Mutations in a minibinder against a Streptomyces RrF2 family regulator

The binder covers a surface of an RrF2 family transcriptional regulator made up of helices and the neighbouring strands and loops, where exposed hydrophobic side chains lie among charged ones.

Target sequence: MRISARTDYAIRAMAELAGDQDRPLKAEDIAGRQDIPVRFLFVVLSDLRQARLVSSVRGPDGGYALTRPPEEITVADVIRAMDGPLVSVRDLKLTGLEYQGAAAPMPDVWRAVRASLRQVLEGTTLADLVRGTLPELVRERAREYNDDVRTYP

Starting binder, 67 residues in three helices: GPEPLTEEEKILEAEFFKELEKIIYAYYDSKEEKYEALRELAEKFKDNKELYEFGLEFIEKEKEFYE

A model of the two together, with the target as the first chain:
């Protein structure tokens, strides 16, 4: 899985919207808070709106707002809306992939990668990001990264 | 890759997106009035190919949203 710059900006924008549920946020404020180039932010917001993850709100207090509660939107939802499936091989879904000879076990390797990604990304909501209380599985996996960096610089 | 923006280009970009944001939050009697406002914005910047094309593409995305 590769996270595009567009998807990274989308996650940042969605996190800001989740953190300020009392009122819509203006695009200008999102861009300033997350250091997003304004041109890219409008592309991102348009794509998020097409995916029905955000809506625009009219009026002097208007801006952008989430279409669902932050507890109902996962990081995986945002990634899929922007970049499509979490795992693909040669632009194909994992369903029906077959390998021959010495490579025959590869479908199970890809399924395991997908399962691991889903546990983390589908297990993490926008509400988790805003509160800073990530699921235990996510925190444990993050600690493993930190231990590896210290042990093997 | 894209060249850094000149000071004049930064000013035009800031003005374009400030006006775009106003259109997004404005009340319109119909979708057609909104599309007309967006087209007028794009035409105002027609001498800047990148902003003009962005404005036209934004109109098409708006139309697709309502299909």
């Amino acid at each position: 899985m590769r996270i595009s710059a567009r998807t990274d900006y989308a996650i940042r924008a969605m996190a800001e919207l989740a953190g300020d549920q009392d009122r819509p946020l203006k695009a200008e404020d999102i861009a300033g808070r997350q250091d997003i180039p304004v041109r890219f932010l409008f592309v991102v917001l348009s794509d998020l709106r097409q995916a029905r993850l955000v809506s625009s709100v009219r009026g002097p207090d208007g801006g952008y707002a989430l279409t669902r509660p932050p507890e109902e939107i996962t990081v995986a939802d945002v990634i899929r809306a922007m970049d499509g499936p979490l795992v693909s091989v040669r632009d194909l879904k994992l369903t029906g992939l077959e390998y021959q000879g010495a490579a025959a076990p590869m479908p199970d390797v890809w399924r395991a990668v997908r399962a691991s990604l889903r546990q983390v990304l589908e297990g993490t909501t926008l509400a988790d990001l805003v509160r800073g209380t990530l699921p235990e599985l996510v925190r444990e996996r993050a600690r493993e990264y930190n231990d590896d960096v210290r042990t093997y610089p | 890759g894209p060249e850094p923006l000149t000071e004049e280009e930064k000013i035009l970009e800031a003005e374009f997106f400030k006006e775009l944001e106003k259109i997004i939050y404005a009340y319109y009697d119909s979708k057609e009035e909104k599309y007309e406002a967006l087209r007028e914005l794009a035409e105002k910047f027609k001498d800047n190919k990148e902003l003009y094309e962005f404005g036209l593409e934004f109109i098409e995305k708006e139309k697709e949203f309502y299909e």

All structures and outcomes are computed, with each change judged from a predicted complex and nothing measured. Every round starts from, and is compared with, the best design so far, called the incumbent. Mutated residues belong to the binder, and their contact partners to the target.

The first round tests Ile24Ala/Glu50Asp. Ile24, in helix 1, rests against the target's Phe42, while Glu50, in helix 3, forms a salt bridge with Arg39. The result is a large predicted loss, with no reliable binding pose. Both side chains become shorter, so either may fall short of its partner.

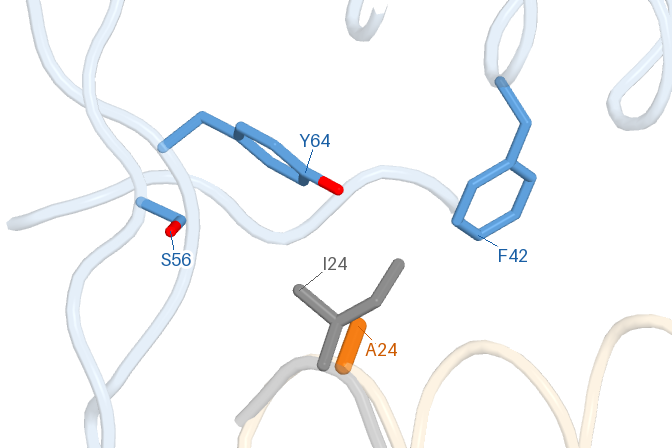
Ile24Ala near Phe42, Ser56 and Tyr64, with the old side chain in gray, the new one in orange and target residues in blue. Only one of the repeated predictions is pictured each time, with dashes for its possible hydrogen bonds; the text goes by what most predictions agree on, which may be fewer bonds.

Round 2, Ile24Arg/Lys61Phe, changes the same isoleucine along with a helix 3 lysine that pairs with Asp47 and makes a backbone hydrogen bond with Gln50. Predicted affinity falls sharply, and the binder cannot be placed with confidence. The pair probably mismatches both sites, putting a charge beside Phe42 and removing one from beside Asp47.

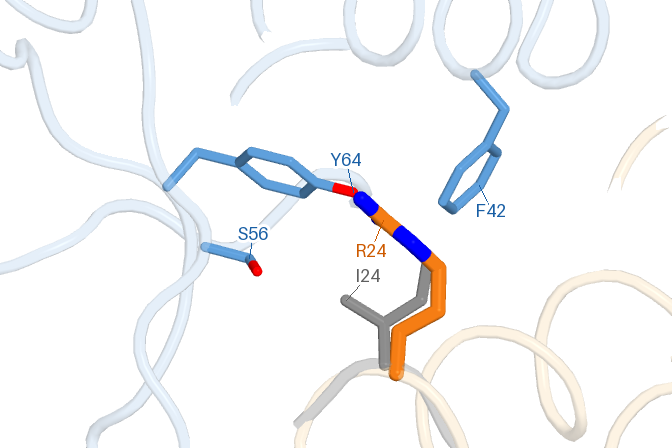
Ile24Arg, laid onto the incumbent's pose, with target residues Phe42, Ser56 and Tyr64.

Tyr27Gly/Phe65Tyr follows. Tyr27, in the loop after helix 1, lies on Arg58 and Gly59, and Phe65, in helix 3, lies on Arg49, Gln50 and Arg52. Predicted affinity falls. Gly27 only grazes Arg58, while Tyr65 keeps Arg49 and Arg52 and adds a backbone hydrogen bond with the latter. Binder Tyr66 loses its hydrogen bond to Arg49. Reduced packing and a more flexible loop may outweigh anything Tyr65 offers.

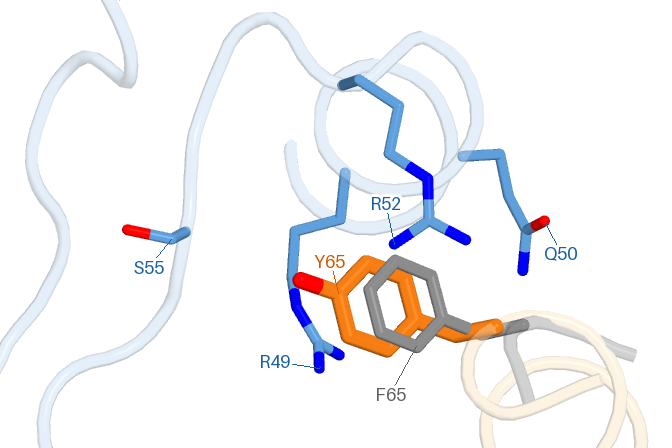
Phe65Tyr with target residues Arg49, Gln50, Arg52 and Ser55.

In round 4, Leu20Lys/Phe65Lys replaces a helix 1 contact with Phe42 and the ring lying across Arg49 and Arg52. The predicted loss is large, and no dependable pose emerges. Lysine plausibly suits neither an aromatic patch nor a site that is already positively charged.

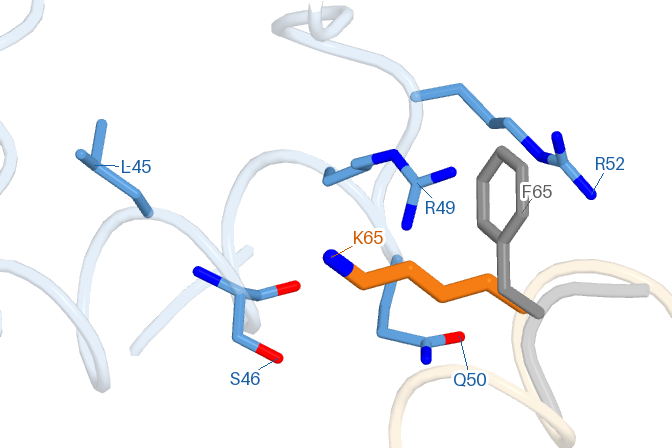
Phe65Lys, laid onto the incumbent's pose, with target residues including Arg49, Gln50 and Arg52.

Tyr27Glu/Tyr35Phe alters the tyrosine on Arg58 and Gly59 and a helix 2 tyrosine with no persistent target contact. A predicted loss follows. Glu27 brushes the same loop, and Phe35 stays off the interface. Elsewhere in the binder, Phe65 slips from Gln50 and Arg52, and Tyr66 switches from Arg49 to Arg58. The contacts do not reveal which mutation is responsible.

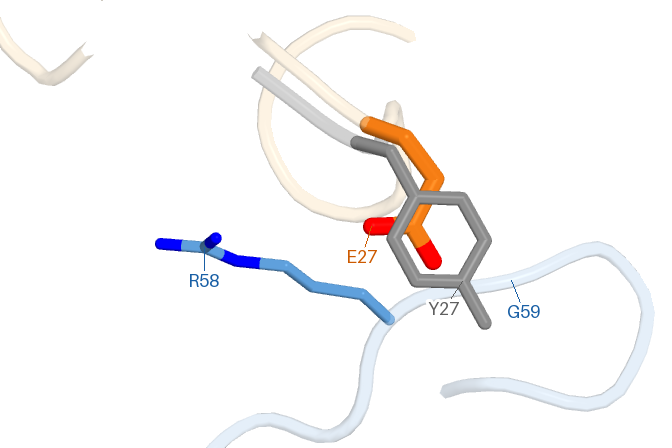
Tyr27Glu with target residues Arg58 and Gly59.

Round 6 combines Glu21Arg/Phe65Met. Glu21, in helix 1, hydrogen-bonds to the backbone of Ala27 and Glu28 and touches Phe42, while Phe65 covers Arg49 and Arg52. Although Glu21 sits near the like charge of Glu28, predicted affinity falls steeply, leaving the pose uncertain. Arginine cannot accept hydrogen bonds as a carboxylate does, and methionine lacks a flat ring, so both may contribute.

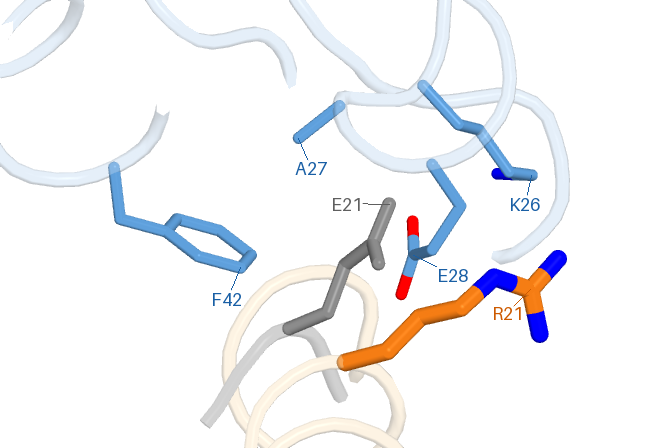
Glu21Arg with target residues Lys26, Ala27, Glu28 and Phe42.

Leu20His/Lys61Leu changes the leucine on Phe42 and the lysine paired with Asp47. It brings a predicted loss, without a trustworthy pose. Leucine cannot form the salt bridge, and histidine is probably too polar a partner for Phe42.

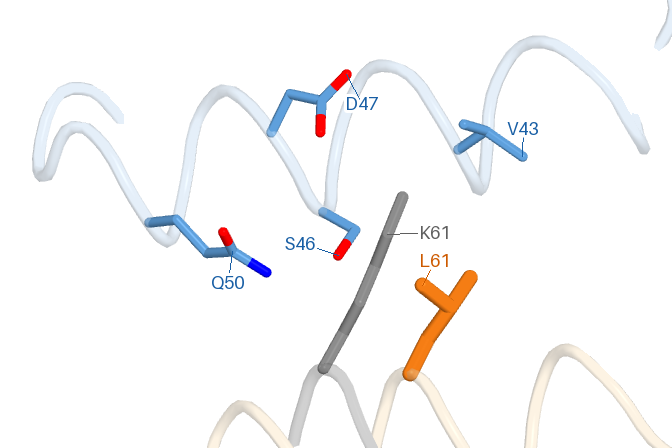
Lys61Leu with target residues Val43, Ser46, Asp47 and Gln50.

Next comes Phe17Met/Tyr27Leu. Phe17, in helix 1, nestles among Val38, Arg39 and Phe42, and Tyr27 covers Arg58 and Gly59. Predicted affinity falls a long way, and the placement is unreliable. Both replacements are hydrophobic, which suggests that shape matters at one site at least.

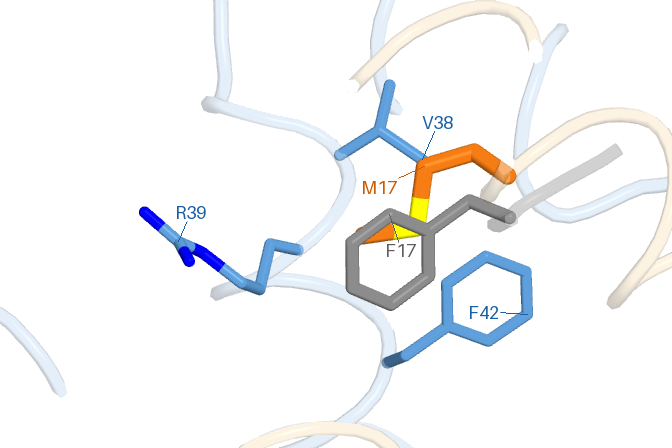
Phe17Met with target residues Val38, Arg39 and Phe42.

Round 9 tries Leu20Tyr/Arg39Asn, changing the leucine on Phe42 and the binder's own Arg39, a helix 2 residue with no lasting target contact. The outcome is a predicted loss. Tyr20 still meets Phe42, and Asn39 remains uninvolved. Binder Glu13 gains a salt bridge with target Arg39 and binder Phe58 reaches Phe42, but Phe65 leaves Gln50 and Tyr66 releases Arg49. The bulkier ring may shift the helices, though the contacts give no clear cause.

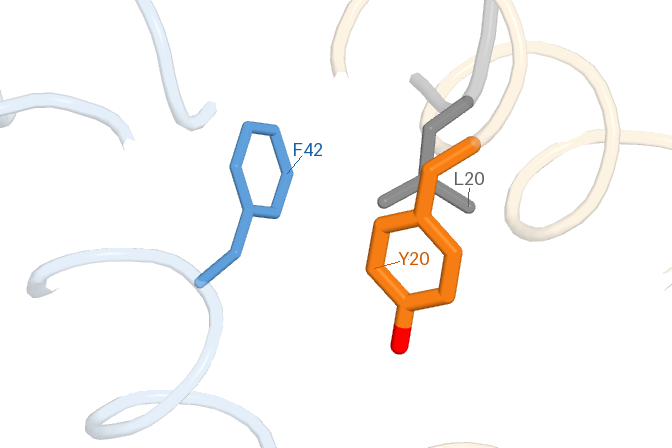
Leu20Tyr with target residue Phe42.

Glu62Asp/Phe65Gln changes two helix 3 neighbours of Arg49, one forming a salt bridge with it and the other packing against it. A large predicted loss results, with no credible pose. Shortening the acid and removing the ring probably loosen the hold on this arginine.

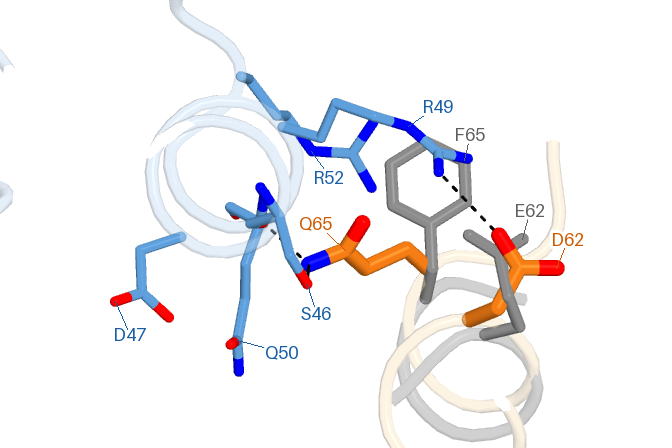
Phe65Gln and Glu62Asp with target residues including Arg49, Gln50 and Arg52.

Round 11, Tyr27Glu/Glu67Gln, returns to the tyrosine on Arg58 and Gly59 and alters the terminal glutamate, which has no steady partner. Predicted affinity is essentially unchanged, and the incumbent stays. Glu27 touches the loop lightly, and Gln67 makes no stable contact. The ring at position 27 therefore seems dispensable, which casts suspicion on Tyr35Phe in round 5.

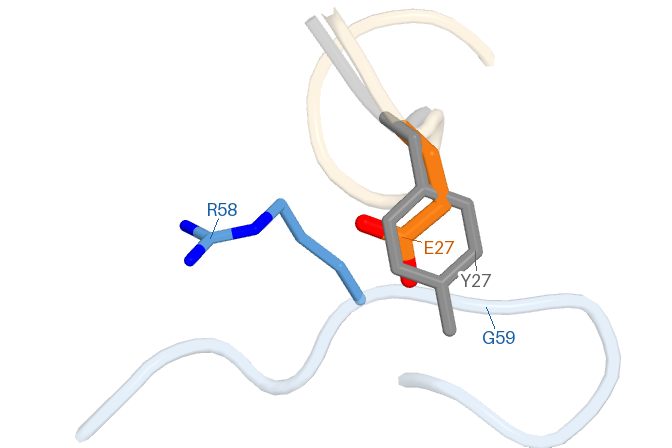
Tyr27Glu beside target residues Arg58 and Gly59.

Tyr25Asp/Tyr66Asn replaces two tyrosines. Tyr25, in helix 1, fits against Lys26, Gly62, Gly63 and Tyr64 and hydrogen-bonds to the backbone of Ala27 and Gly59, while Tyr66 bonds to Arg49. Predicted affinity falls heavily, and no pose is well supported. Glycines leave room for a ring to lie close to the backbone, a space that aspartate probably cannot fill.

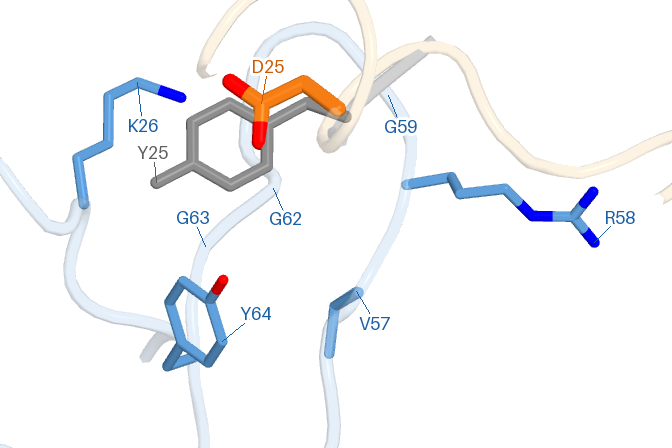
Tyr25Asp, laid onto the incumbent's pose, with target residues including Lys26, Gly59, Gly62, Gly63 and Tyr64.

In Glu13Tyr/Glu21Asp, the first helix 1 glutamate only skims Val38 and Arg39, whereas the second bonds to the backbone of Ala27 and Glu28. The predicted loss is large and the pose unresolved. Aspartate keeps the charge but may lack the reach, although the added tyrosine could also interfere.

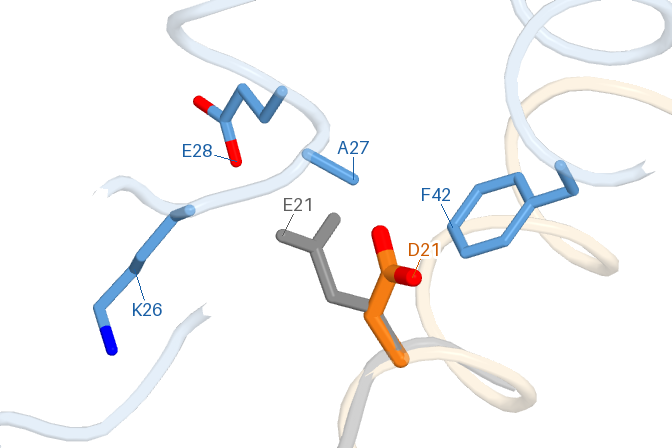
Glu21Asp, laid onto the incumbent's pose, with target residues Lys26, Ala27, Glu28 and Phe42.

Round 14 tests Ile24Met/Lys61Arg, at the isoleucine on Phe42 and the lysine paired with Asp47. Predicted affinity rises, and this design becomes the incumbent. Met24 lightly touches Phe42, Arg49, Ser56, Arg58 and Tyr64. Arg61 keeps the salt bridge and adds a hydrogen bond to Ser46. Binder Tyr66 moves from Arg49 to Arg58, and binder Glu50 loses its salt bridge with Arg39. Flexible, nonpolar methionine may fit where alanine is too small and arginine too polar, while the guanidinium of Arg61 can serve neighbouring partners together. Neither mutation can be credited alone.

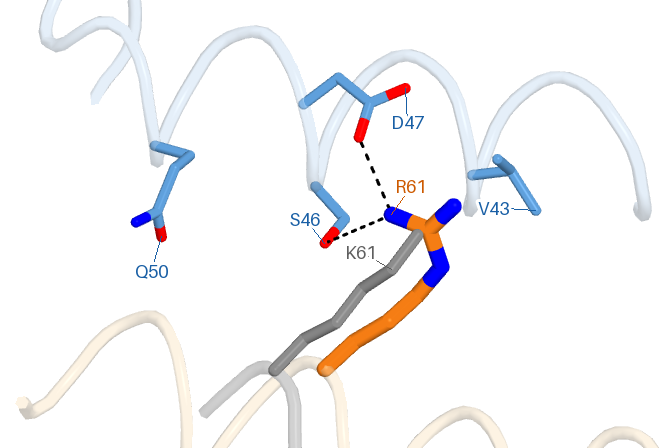
Lys61Arg with target residues Val43, Ser46, Asp47 and Gln50.

On this background, Glu21Tyr/Tyr25Asn changes the two residues that hydrogen-bond to the backbone of Ala27, one also touching Phe42 and the other the glycine-rich loop. There is a large predicted loss, and the binder finds no convincing position. Moving the ring one helical turn probably disrupts both sets of contacts.

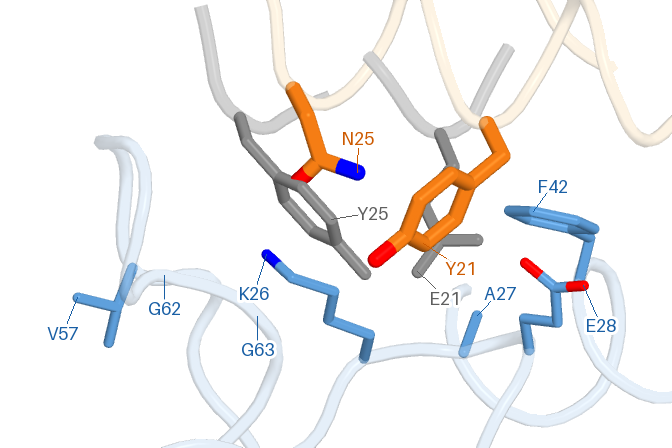
Tyr25Asn and Glu21Tyr with target residues including Lys26, Ala27, Glu28, Phe42 and Gly62.

Round 16 introduces Lys34Phe/Phe65Tyr. Lys34, in helix 2, started out near the like charge of Arg49, and Phe65 rests on Arg49 and Arg52. The pair gives a predicted gain and is carried forward. Phe34 packs against Arg58, and Tyr65 spans Arg49, Gln50 and Arg52, with a backbone hydrogen bond to Arg52. Binder Ile23 gains a backbone hydrogen bond with Arg58. Trading a positive charge for a ring plausibly suits these arginines. Tyr65 also appeared in the predicted loss of round 3, so its own contribution is uncertain.

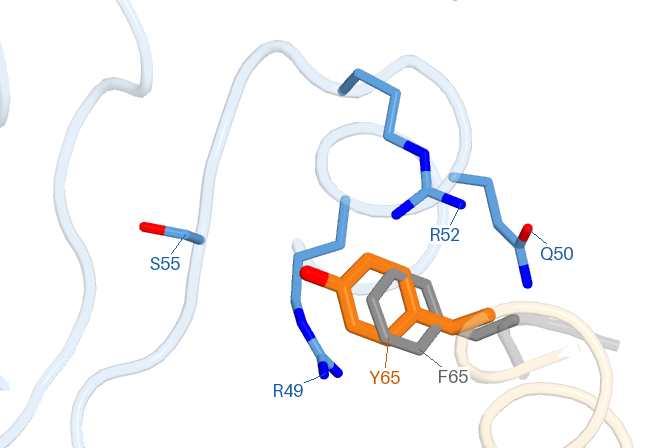
Phe65Tyr beside target residues Arg49, Gln50, Arg52 and Ser55.

Glu21Met/Tyr65Thr replaces the glutamate bonded to the backbone of Ala27 and Glu28, and the new tyrosine spanning Arg49 to Arg52. Predicted affinity falls. Met21 touches Glu28 and Phe42 without the hydrogen bonds, and Thr65 reaches only Arg49. Binder Tyr25 gains a hydrogen bond to Glu28 but leaves Gly62 and Tyr64. Relieving the repulsion from Glu28 apparently does not offset these lost contacts.

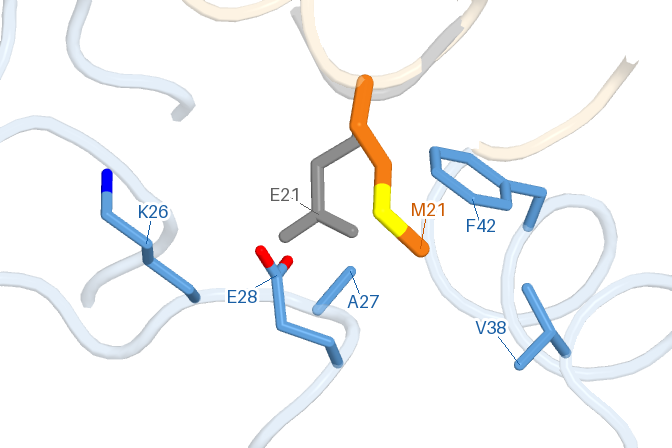
Glu21Met with target residues Lys26, Ala27, Glu28, Val38 and Phe42.

Round 18 tries Tyr27Glu/Ser30Asn, changing the tyrosine on Arg58 and Gly59 and a loop serine with no regular target contact. Predicted affinity holds about level, so the incumbent is kept. Glu27 rests on Gly59 and Asn30 stays uninvolved, again suggesting that this loop tolerates glutamate.

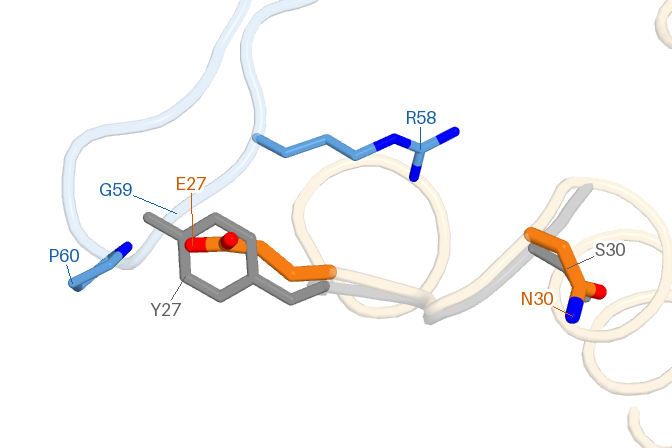
Tyr27Glu and Ser30Asn with target residues Arg58, Gly59 and Pro60.

The best design overall comes from round 16 and carries Ile24Met/Lys34Phe/Lys61Arg/Phe65Tyr. Its interface is modelled with confidence, and it shows a large predicted gain over the start.

Final binder: GPEPLTEEEKILEAEFFKELEKIMYAYYDSKEEFYEALRELAEKFKDNKELYEFGLEFIEREKEYYE

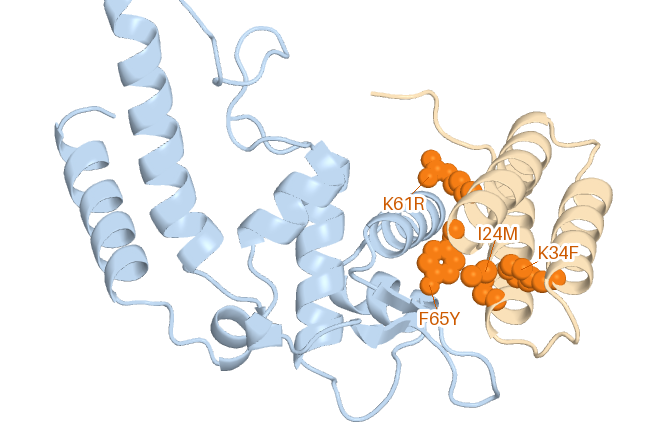
The final complex, with the target in pale blue, the binder in pale orange and side chains that differ from the start as orange spheres.

Because mutations come in pairs, preferences at single positions remain inferences. In helix 1, the predictions favor hydrophobic cover for the target's Phe42, from phenylalanine at binder position 17 and leucine at 20, with methionine nearby at 24. They also favor glutamate at 21 to reach the backbone of Ala27 and Glu28, and tyrosine at 25 against the glycine-rich loop. Along the target's charged helix, they favor arginine at 61 for Asp47, glutamate at 62 for Arg49, and an aromatic ring at 65 across Arg49 and Arg52. Phenylalanine at 34 suits Arg58, while position 27 accepts tyrosine or glutamate. The changes to avoid are positive charges beside Phe42 or the target's arginines, an uncharged residue at 61, shorter acids at 21 and 62, and removal of the rings at 17, 25 and 65.